Designing an antibody Fv against a putative ATP/GTP binding protein

The target is a putative ATP/GTP binding protein from Streptomyces viridochromogenes, or possibly one domain of it.

Target sequence: MCCAGSPPTRWHAAPDTHGGPVTRVGSGTVNDPSAKTSHEVDVAAHGEDGDGREALLGIGEAKWNDVMGAGHLERLRRIRTLLTTRGTATEATRPHCFSGAGFTDELHHLARNDPAIQLIDLTRLCHGE

Starting Fv: VH: EVQLQQSGAELVRPGALVKLSCKASGFSINFFPTHWVKQRPEQGLELIGWIFAGNGQTIYDPKFQDKASITADTSSNTAYLQLSSLTSEDTAVYYCARGDALLLEYWGQGTTLTVSS VL: DIKMTQSPSSMSASLGESVTITCKASRDISIFLSWYQQKPWKSPKTLIYYTDKLEDGVPSRFSGSGSGQDYSLTISSLESDDTATYYCLQQYDRVYTFGSGTKLELK

Predicted structure:
Amino acid sequence: MCCAGSPPTRWHAAPDTHGGPVTRVGSGTVNDPSAKTSHEVDVAAHGEDGDGREALLGIGEAKWNDVMGAGHLERLRRIRTLLTTRGTATEATRPHCFSGAGFTDELHHLARNDPAIQLIDLTRLCHGE
Amino acid sequence: EVQLQQSGAELVRPGALVKLSCKASGFSINFFPTHWVKQRPEQGLELIGWIFAGNGQTIYDPKFQDKASITADTSSNTAYLQLSSLTSEDTAVYYCARGDALLLEYWGQGTTLTVSS
Amino acid sequence: DIKMTQSPSSMSASLGESVTITCKASRDISIFLSWYQQKPWKSPKTLIYYTDKLEDGVPSRFSGSGSGQDYSLTISSLESDDTATYYCLQQYDRVYTFGSGTKLELK
Repeated sequence: MCCAGSPPTRWHAAPDTHGGPVTRVGSGTVNDPSAKTSHEVDVAAHGEDGDGREALLGIGEAKWNDVMGAGHLERLRRIRTLLTTRGTATEATRPHCFSGAGFTDELHHLARNDPAIQLIDLTRLCHGE
Repeated sequence: EVQLQQSGAELVRPGALVKLSCKASGFSINFFPTHWVKQRPEQGLELIGWIFAGNGQTIYDPKFQDKASITADTSSNTAYLQLSSLTSEDTAVYYCARGDALLLEYWGQGTTLTVSS
Repeated sequence: DIKMTQSPSSMSASLGESVTITCKASRDISIFLSWYQQKPWKSPKTLIYYTDKLEDGVPSRFSGSGSGQDYSLTISSLESDDTATYYCLQQYDRVYTFGSGTKLELK
């Protein structure tokens, strides 16, 4: 397996937009005070937006042994909302779903209907797409 | 904070053409679709279509395909709805909205268009 | 296009009652359904998305349910502020379609 544990930093977080390549990848936790919990963000991808400024280009969840579904996308939407509320610039922040086991038909359907959603399987991750 | 600021009310004659605007702040229309929704008082809400400016993709409800033209200007972060060959049936409030595949989360304030001879 | 049949078209109810509004899709929409509240002269406001997920700031007396072609919005313990028109929206297709709306008035 060429992608052991974390996505490589060389993939393009927003390949169908005018934004730049990813320059750094991290992870973190976002507090959700209204739900009295926190959310882990597996992937936080930063790079240049279309104006050359550092931007959070993507937030992502990675599942290597489980098929990823639309509920995971809903959680990423929630995380982005929380980041926006606390003052993080999310103008360019797109949801990224990484899976080694694939995606449900329902999530594939959503991604075909919403170009902001990025589905990244093992092939795409390892080949930098 | 995400906001959608729409252009002001329009009063136009039948057969005219009008261009409504929706200026986004707090997000880039280059990365998120912008939607247009029509509301006549007695007919509820109808999607006209949406644009993803990042790849130029536009989607129209077929009943608006010959009526409406949706465009965007990424340099001003503004989406536009152009309506042609106006009739009284085009009298409505027009909303722009930003959303995703799960919901239309942020709505503009609406633009009232009145088509009157 | 996917047709959304929303019922009833209007209703009256008393404070403290519970009401249920339904939407039926012309095909399986795989839970891609949201509910909106609109008060006179205001933009629509999201209540529920993904069939049963409550948007922030929406009181817990609003709830959604459904699957396949059949979906519902329930408003329990009605308050005077709930006087509004309610719409469902399917987003299974790229051409989204709204239900025709339900006007709720409190007695």

The site spans two helical stretches of the target, around Arg77 and Leu110, and the loops around Ala92 and Pro115. Binder residues are marked VH or VL and numbered sequentially along each chain. All structures and binding effects here are computed, not measured. Each candidate is compared with the parent sequence, the best design so far.

1. What follows from VH Phe31Tyr and VL Tyr96Phe? VH Phe31, in CDR-H1, packs against target Thr17, Ala92 and Arg94, while VL Tyr96, in CDR-L3, has no steady target contact. Prediction: The pair stabilizes the complex and joins the parent sequence. Both new rings keep their predecessors' roles, so the contacts do not explain the gain.

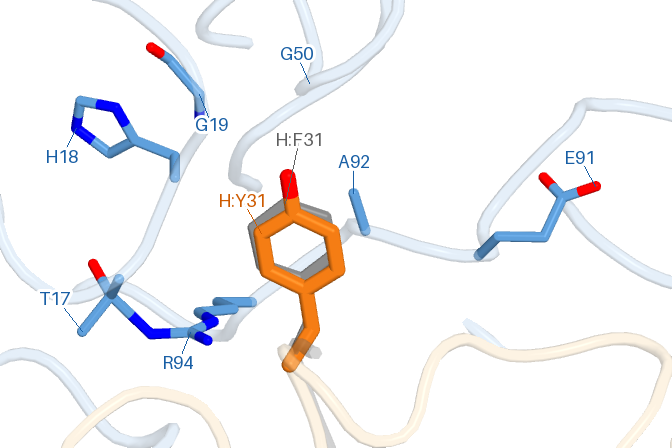
VH Phe31Tyr near target Thr17, Ala92 and Arg94, with the old side chain gray, the new one orange and target residues blue. Only one of the repeated predictions is pictured each time, with dashes for its possible hydrogen bonds; some don't hold up in repeat predictions, and the text doesn't count them.

2. How do VH Phe27Tyr and VL Arg94Tyr fare? VH Phe27 grazes target Glu91, and VL Arg94 lies against target Asn113. Prediction: Together they destabilize the complex and are dropped. VH Tyr27 still only grazes, while VL Tyr94 adds packing on target Arg112 and a backbone hydrogen bond to Asn113. VH Tyr31 trades target Thr17 and Ala92 for Gly19, a rearrangement that may offset those additions.

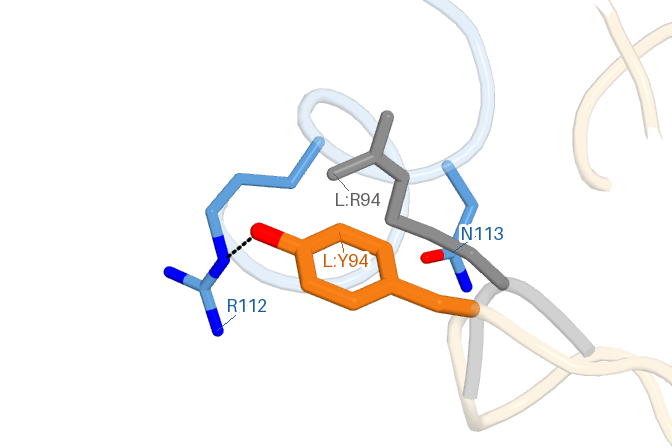
VL Arg94Tyr beside target Arg112 and Asn113.

3. What about VL Phe32Leu, Tyr50Arg and Phe96Asp? VL Phe32 covers target Glu106, His109 and Leu110, VL Tyr50 meets target Ala70, and VL Phe96 has no lasting contact. Prediction: The complex is strongly destabilized, and the parent sequence stands. No reliable binding arrangement emerges. Putting charges in place of aromatic rings may disrupt packing, but no single edit can be blamed.

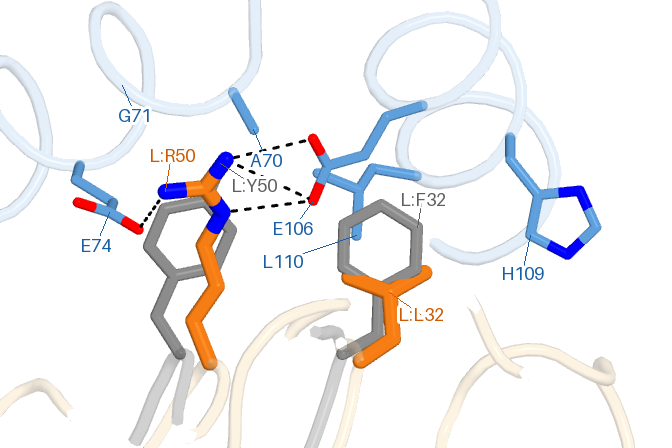
VL Tyr50Arg and Phe32Leu with target Ala70, Glu74, Glu106, His109 and Leu110.

4. What does VH Leu102His do? This CDR-H3 leucine rests on target Glu74 and Leu110. Prediction: It destabilizes the complex and is not kept. The histidine leaves target Glu74 and hydrogen-bonds to the backbone of Asn113, while its own backbone bonds to Asp114. VL Tyr49 loses its hydrogen bond to target Arg77. A polar ring may fit poorly beside target Leu110, gaining bonds at its neighbors' expense.

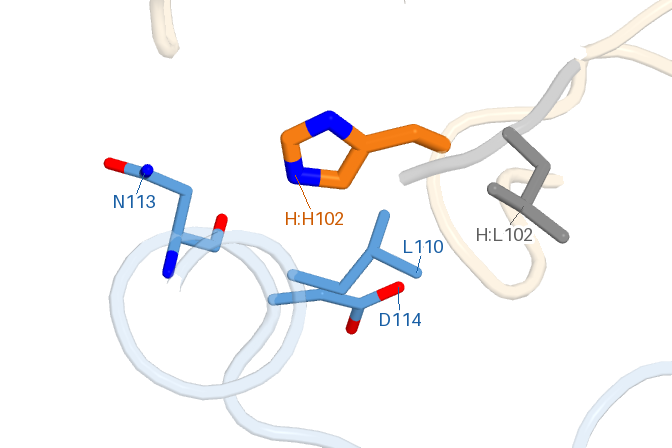
VH Leu102His near target Leu110, Asn113 and Asp114, with the old binder laid onto the new pose.

5. Where do VH Tyr31Thr, VL Glu55Asn and VL Asp93His lead? VH Tyr31 packs on target Thr17, Ala92 and Arg94, VL Glu55 forms a salt bridge with target Arg77, and VL Asp93 brushes target Asn113. Prediction: The set is rejected because it greatly destabilizes the complex. The model finds no dependable pose. Losing the charge that pairs with target Arg77 is a plausible cause, though the other edits may contribute.

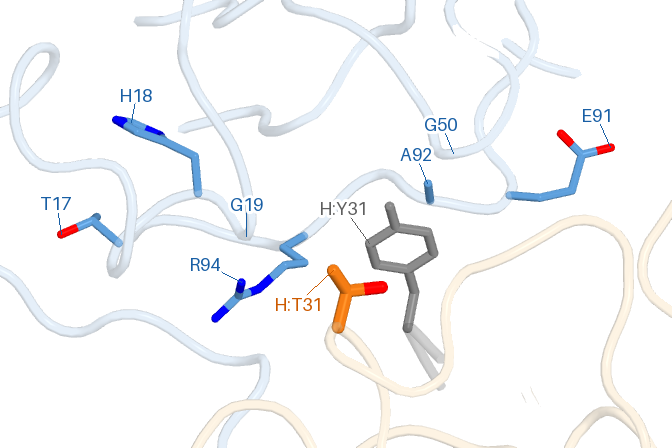
VH Tyr31Thr with target Thr17, Ala92 and Arg94.

6. What comes of VH Tyr31Trp and VL Asp93Glu? The tyrosine again starts against target Thr17, Ala92 and Arg94, and the aspartate at the fringe of target Asn113. Prediction: Stability is about the same, so the parent sequence stays. VH Trp31 hydrogen-bonds to the backbone of target Gly19 and packs on Asp49 and Ala92, while VL Glu93 remains peripheral. VL Asp56 loses its salt bridge with target Arg78, so gains and losses may cancel.

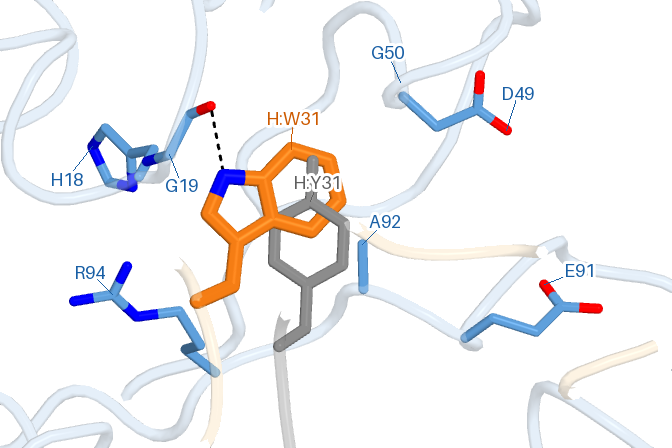
VH Tyr31Trp among target Gly19, Asp49 and Ala92.

7. How does the complex respond to VH Gly99Phe, VL Phe32Leu and VL Arg94Thr? VH Gly99 makes no steady contact, VL Phe32 spans target Glu106, His109 and Leu110, and VL Arg94 touches target Asn113. Prediction: The edits stabilize it, and all are carried forward. The pose shifts, with VH Phe99 grazing target Asp114, VL Leu32 packing on target Leu110, and the VL Thr94 backbone bonding to target Asn113. VH Arg98 no longer sits close to target Arg80, which may ease repulsion. The credit is shared, but VL Phe32Leu, also present in candidate 3, is evidently tolerable in this setting.

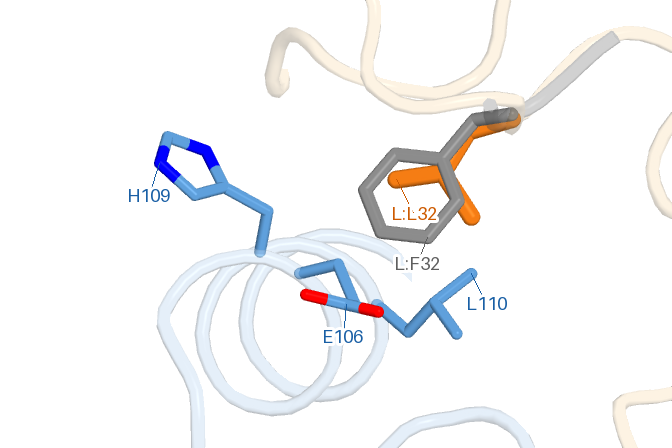
VL Phe32Leu facing target Glu106, His109 and Leu110.

8. What is the effect of VH Ala101Met? This CDR-H3 alanine touches target Ile117, and its backbone hydrogen-bonds to target Arg77 and Asp114. Prediction: Methionine stabilizes the complex and enters the parent sequence. As the pose shifts again, it keeps the bond to target Asp114 and packs against Leu73, Arg77, Pro95 and Ile117. Its long, flexible side chain probably fills a largely hydrophobic pocket that alanine leaves open.

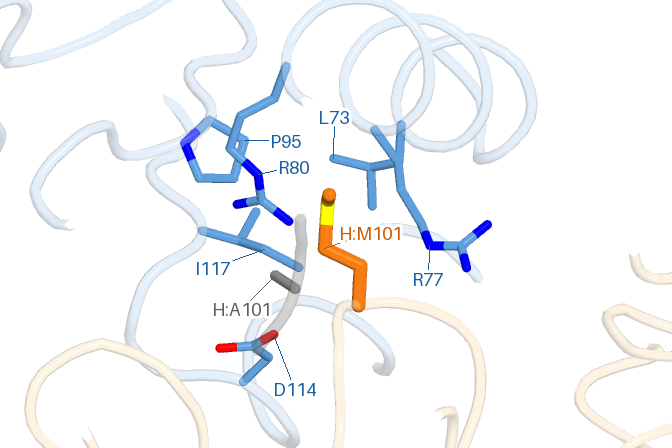
VH Ala101Met among target Leu73, Arg77, Pro95 and Ile117.

9. What happens with VH Phe32His? The CDR-H1 phenylalanine lies against target Arg80. Prediction: The edit is discarded, as it destabilizes the complex. Histidine instead packs on target Ala92 and Arg94 and hydrogen-bonds to the Ala92 backbone, while VH Met101 loses target Leu73. The new bond probably cannot repay the lost ring contact with arginine and the looser pocket packing.

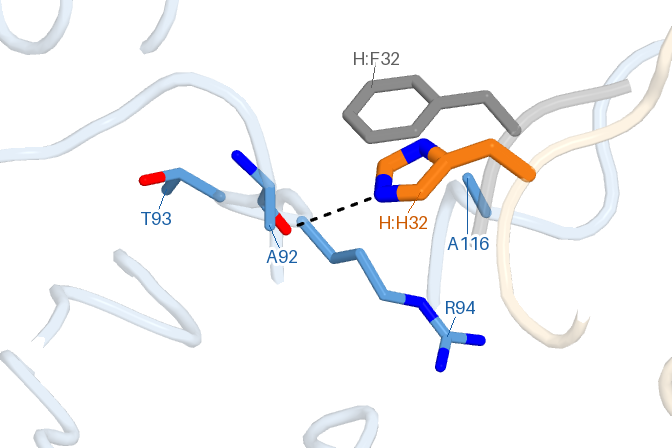
VH Phe32His near target Ala92 and Arg94, with the old binder laid onto the new pose.

10. What if VH Tyr31Phe and VL Thr94Arg restore the starting residues? VH Tyr31 now packs on target Glu91 and Ala92, and VL Thr94 skims target Arg112 and Asn113. Prediction: Stability hardly changes, and neither edit is retained. VH Phe31 adds packing on target Arg94, while VL Arg94 and VH Arg98 sit near target Arg112 and Arg80, respectively. Packing may balance repulsion, or these positions may simply be permissive.

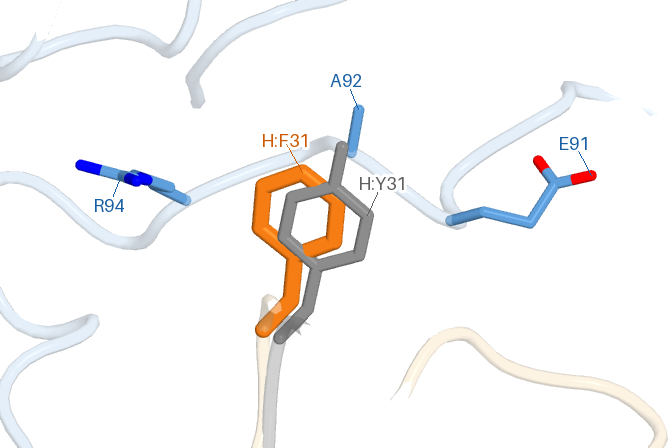
VH Tyr31Phe beside target Glu91, Ala92 and Arg94.

11. How do VH Phe52Ile, VL Lys53Asn and VL Tyr92Thr play out? VH Phe52, in CDR-H2, covers target Pro115 and Ala116. VL Lys53 has no steady contact, and VL Tyr92 both packs on and hydrogen-bonds to target His109. Prediction: They destabilize the complex severely, leaving the parent sequence unchanged. No trustworthy pose is found. Short, branched side chains probably cannot replace the broad rings, although the individual effects are unresolved.

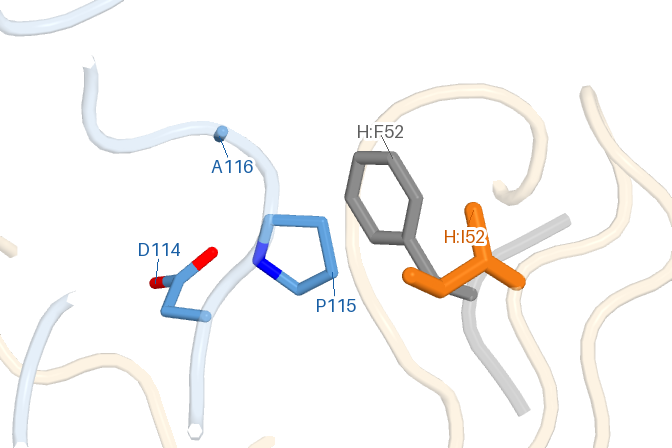
VH Phe52Ile with target Asp114, Pro115 and Ala116.

12. What results from VH Leu102Gly and VH Glu105Asp in CDR-H3? The leucine contacts target Glu74 and Leu110, and the glutamate forms a salt bridge with target Arg77. Prediction: This candidate stabilizes the complex and becomes the parent sequence. VH Gly102 only brushes target Leu110, VH Asp105 keeps the salt bridge, and VL Ser30 and Ile31 gain packing on target Glu106. Less bulk may let VL settle closer, consistent with the poor showing of the histidine ring in candidate 4, but neither edit is tested alone.

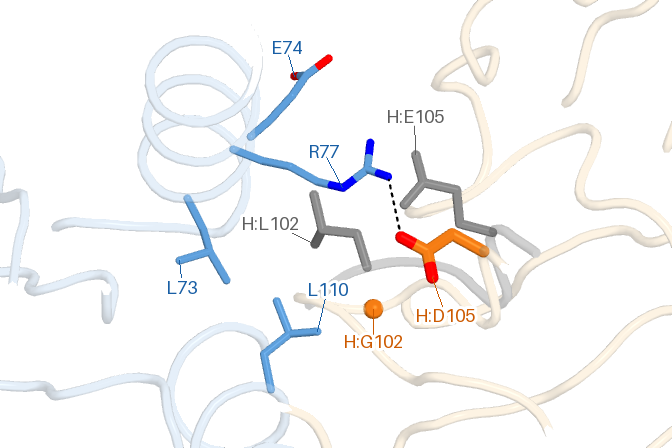
VH Leu102Gly and Glu105Asp near target Glu74, Arg77 and Leu110.

13. What does VL Tyr49Arg bring? This framework tyrosine packs on target Glu74. Prediction: The complex is about as stable as before, and tyrosine stays. Arginine forms a salt bridge with target Glu74 but also places positive charge beside target Arg77, which loses its salt bridges to VH Asp100 and Asp105. The new attraction seems to be spent on disturbing existing pairs.

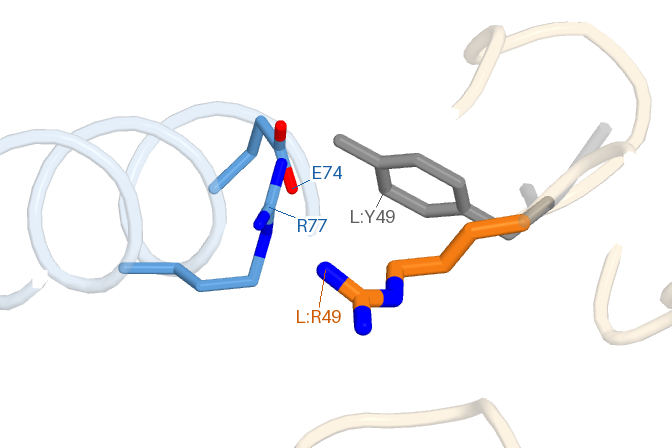
VL Tyr49Arg with target Glu74 and Arg77.

14. How do VH Tyr31Gln and VL Thr94Leu compare? VH Tyr31 sits on target Ala92 and Arg94, and VL Thr94 on target Arg112. Prediction: Stability is essentially level, so the parent sequence holds. VH Gln31 keeps the packing and hydrogen-bonds to target Arg94, while VL Leu94 also reaches target Asn113. These extra contacts bring no clear benefit, suggesting that both positions accept varied chemistry.

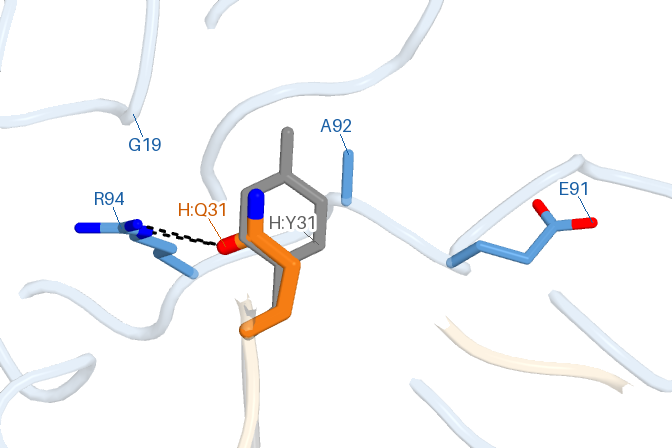
VH Tyr31Gln beside target Ala92 and Arg94.

The best design is candidate 12, carrying VH Phe31Tyr, Gly99Phe, Ala101Met, Leu102Gly and Glu105Asp with VL Phe32Leu, Arg94Thr and Tyr96Phe. Its complex is predicted to be far more stable than the starting one, and its interface is modelled with confidence.

Final Fv: VH: EVQLQQSGAELVRPGALVKLSCKASGFSINYFPTHWVKQRPEQGLELIGWIFAGNGQTIYDPKFQDKASITADTSSNTAYLQLSSLTSEDTAVYYCARFDMGLLDYWGQGTTLTVSS VL: DIKMTQSPSSMSASLGESVTITCKASRDISILLSWYQQKPWKSPKTLIYYTDKLEDGVPSRFSGSGSGQDYSLTISSLESDDTATYYCLQQYDTVFTFGSGTKLELK

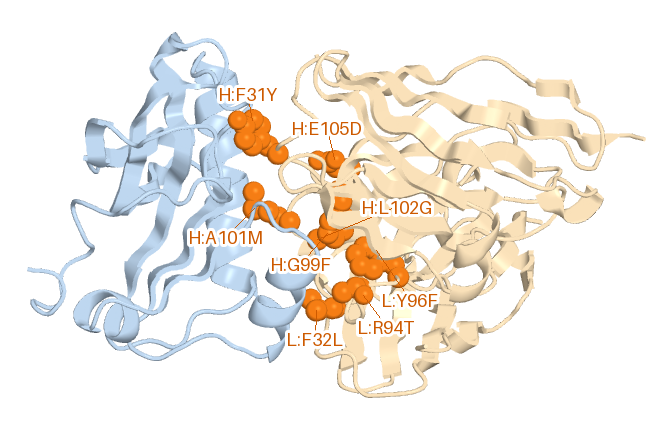
The whole final complex, with the target pale blue, the binder pale orange and side chains that differ from the start as orange spheres.

The predictions favor a long hydrophobic side chain at VH 101, reaching target Leu73, Pro95 and Ile117, and phenylalanine at VH 32 against target Arg80. They also favor glycine at VH 102, at least alongside VH Asp105. Acidic side chains at VH 100, VH 105 and VL 55 pair with target Arg77, and VL Asp56 pairs with target Arg78. The rings of VH Phe52, VL Tyr50 and VL Tyr92 cover target Pro115, Ala70 and His109, respectively, and seem worth keeping, though the evidence comes from combined edits. VH 31 and VL 94 allow some variety, and arginine at VL 49 offers no net gain. The predictions argue against histidine at VH 32 or VH 102, and against trading established packing for an extra hydrogen bond.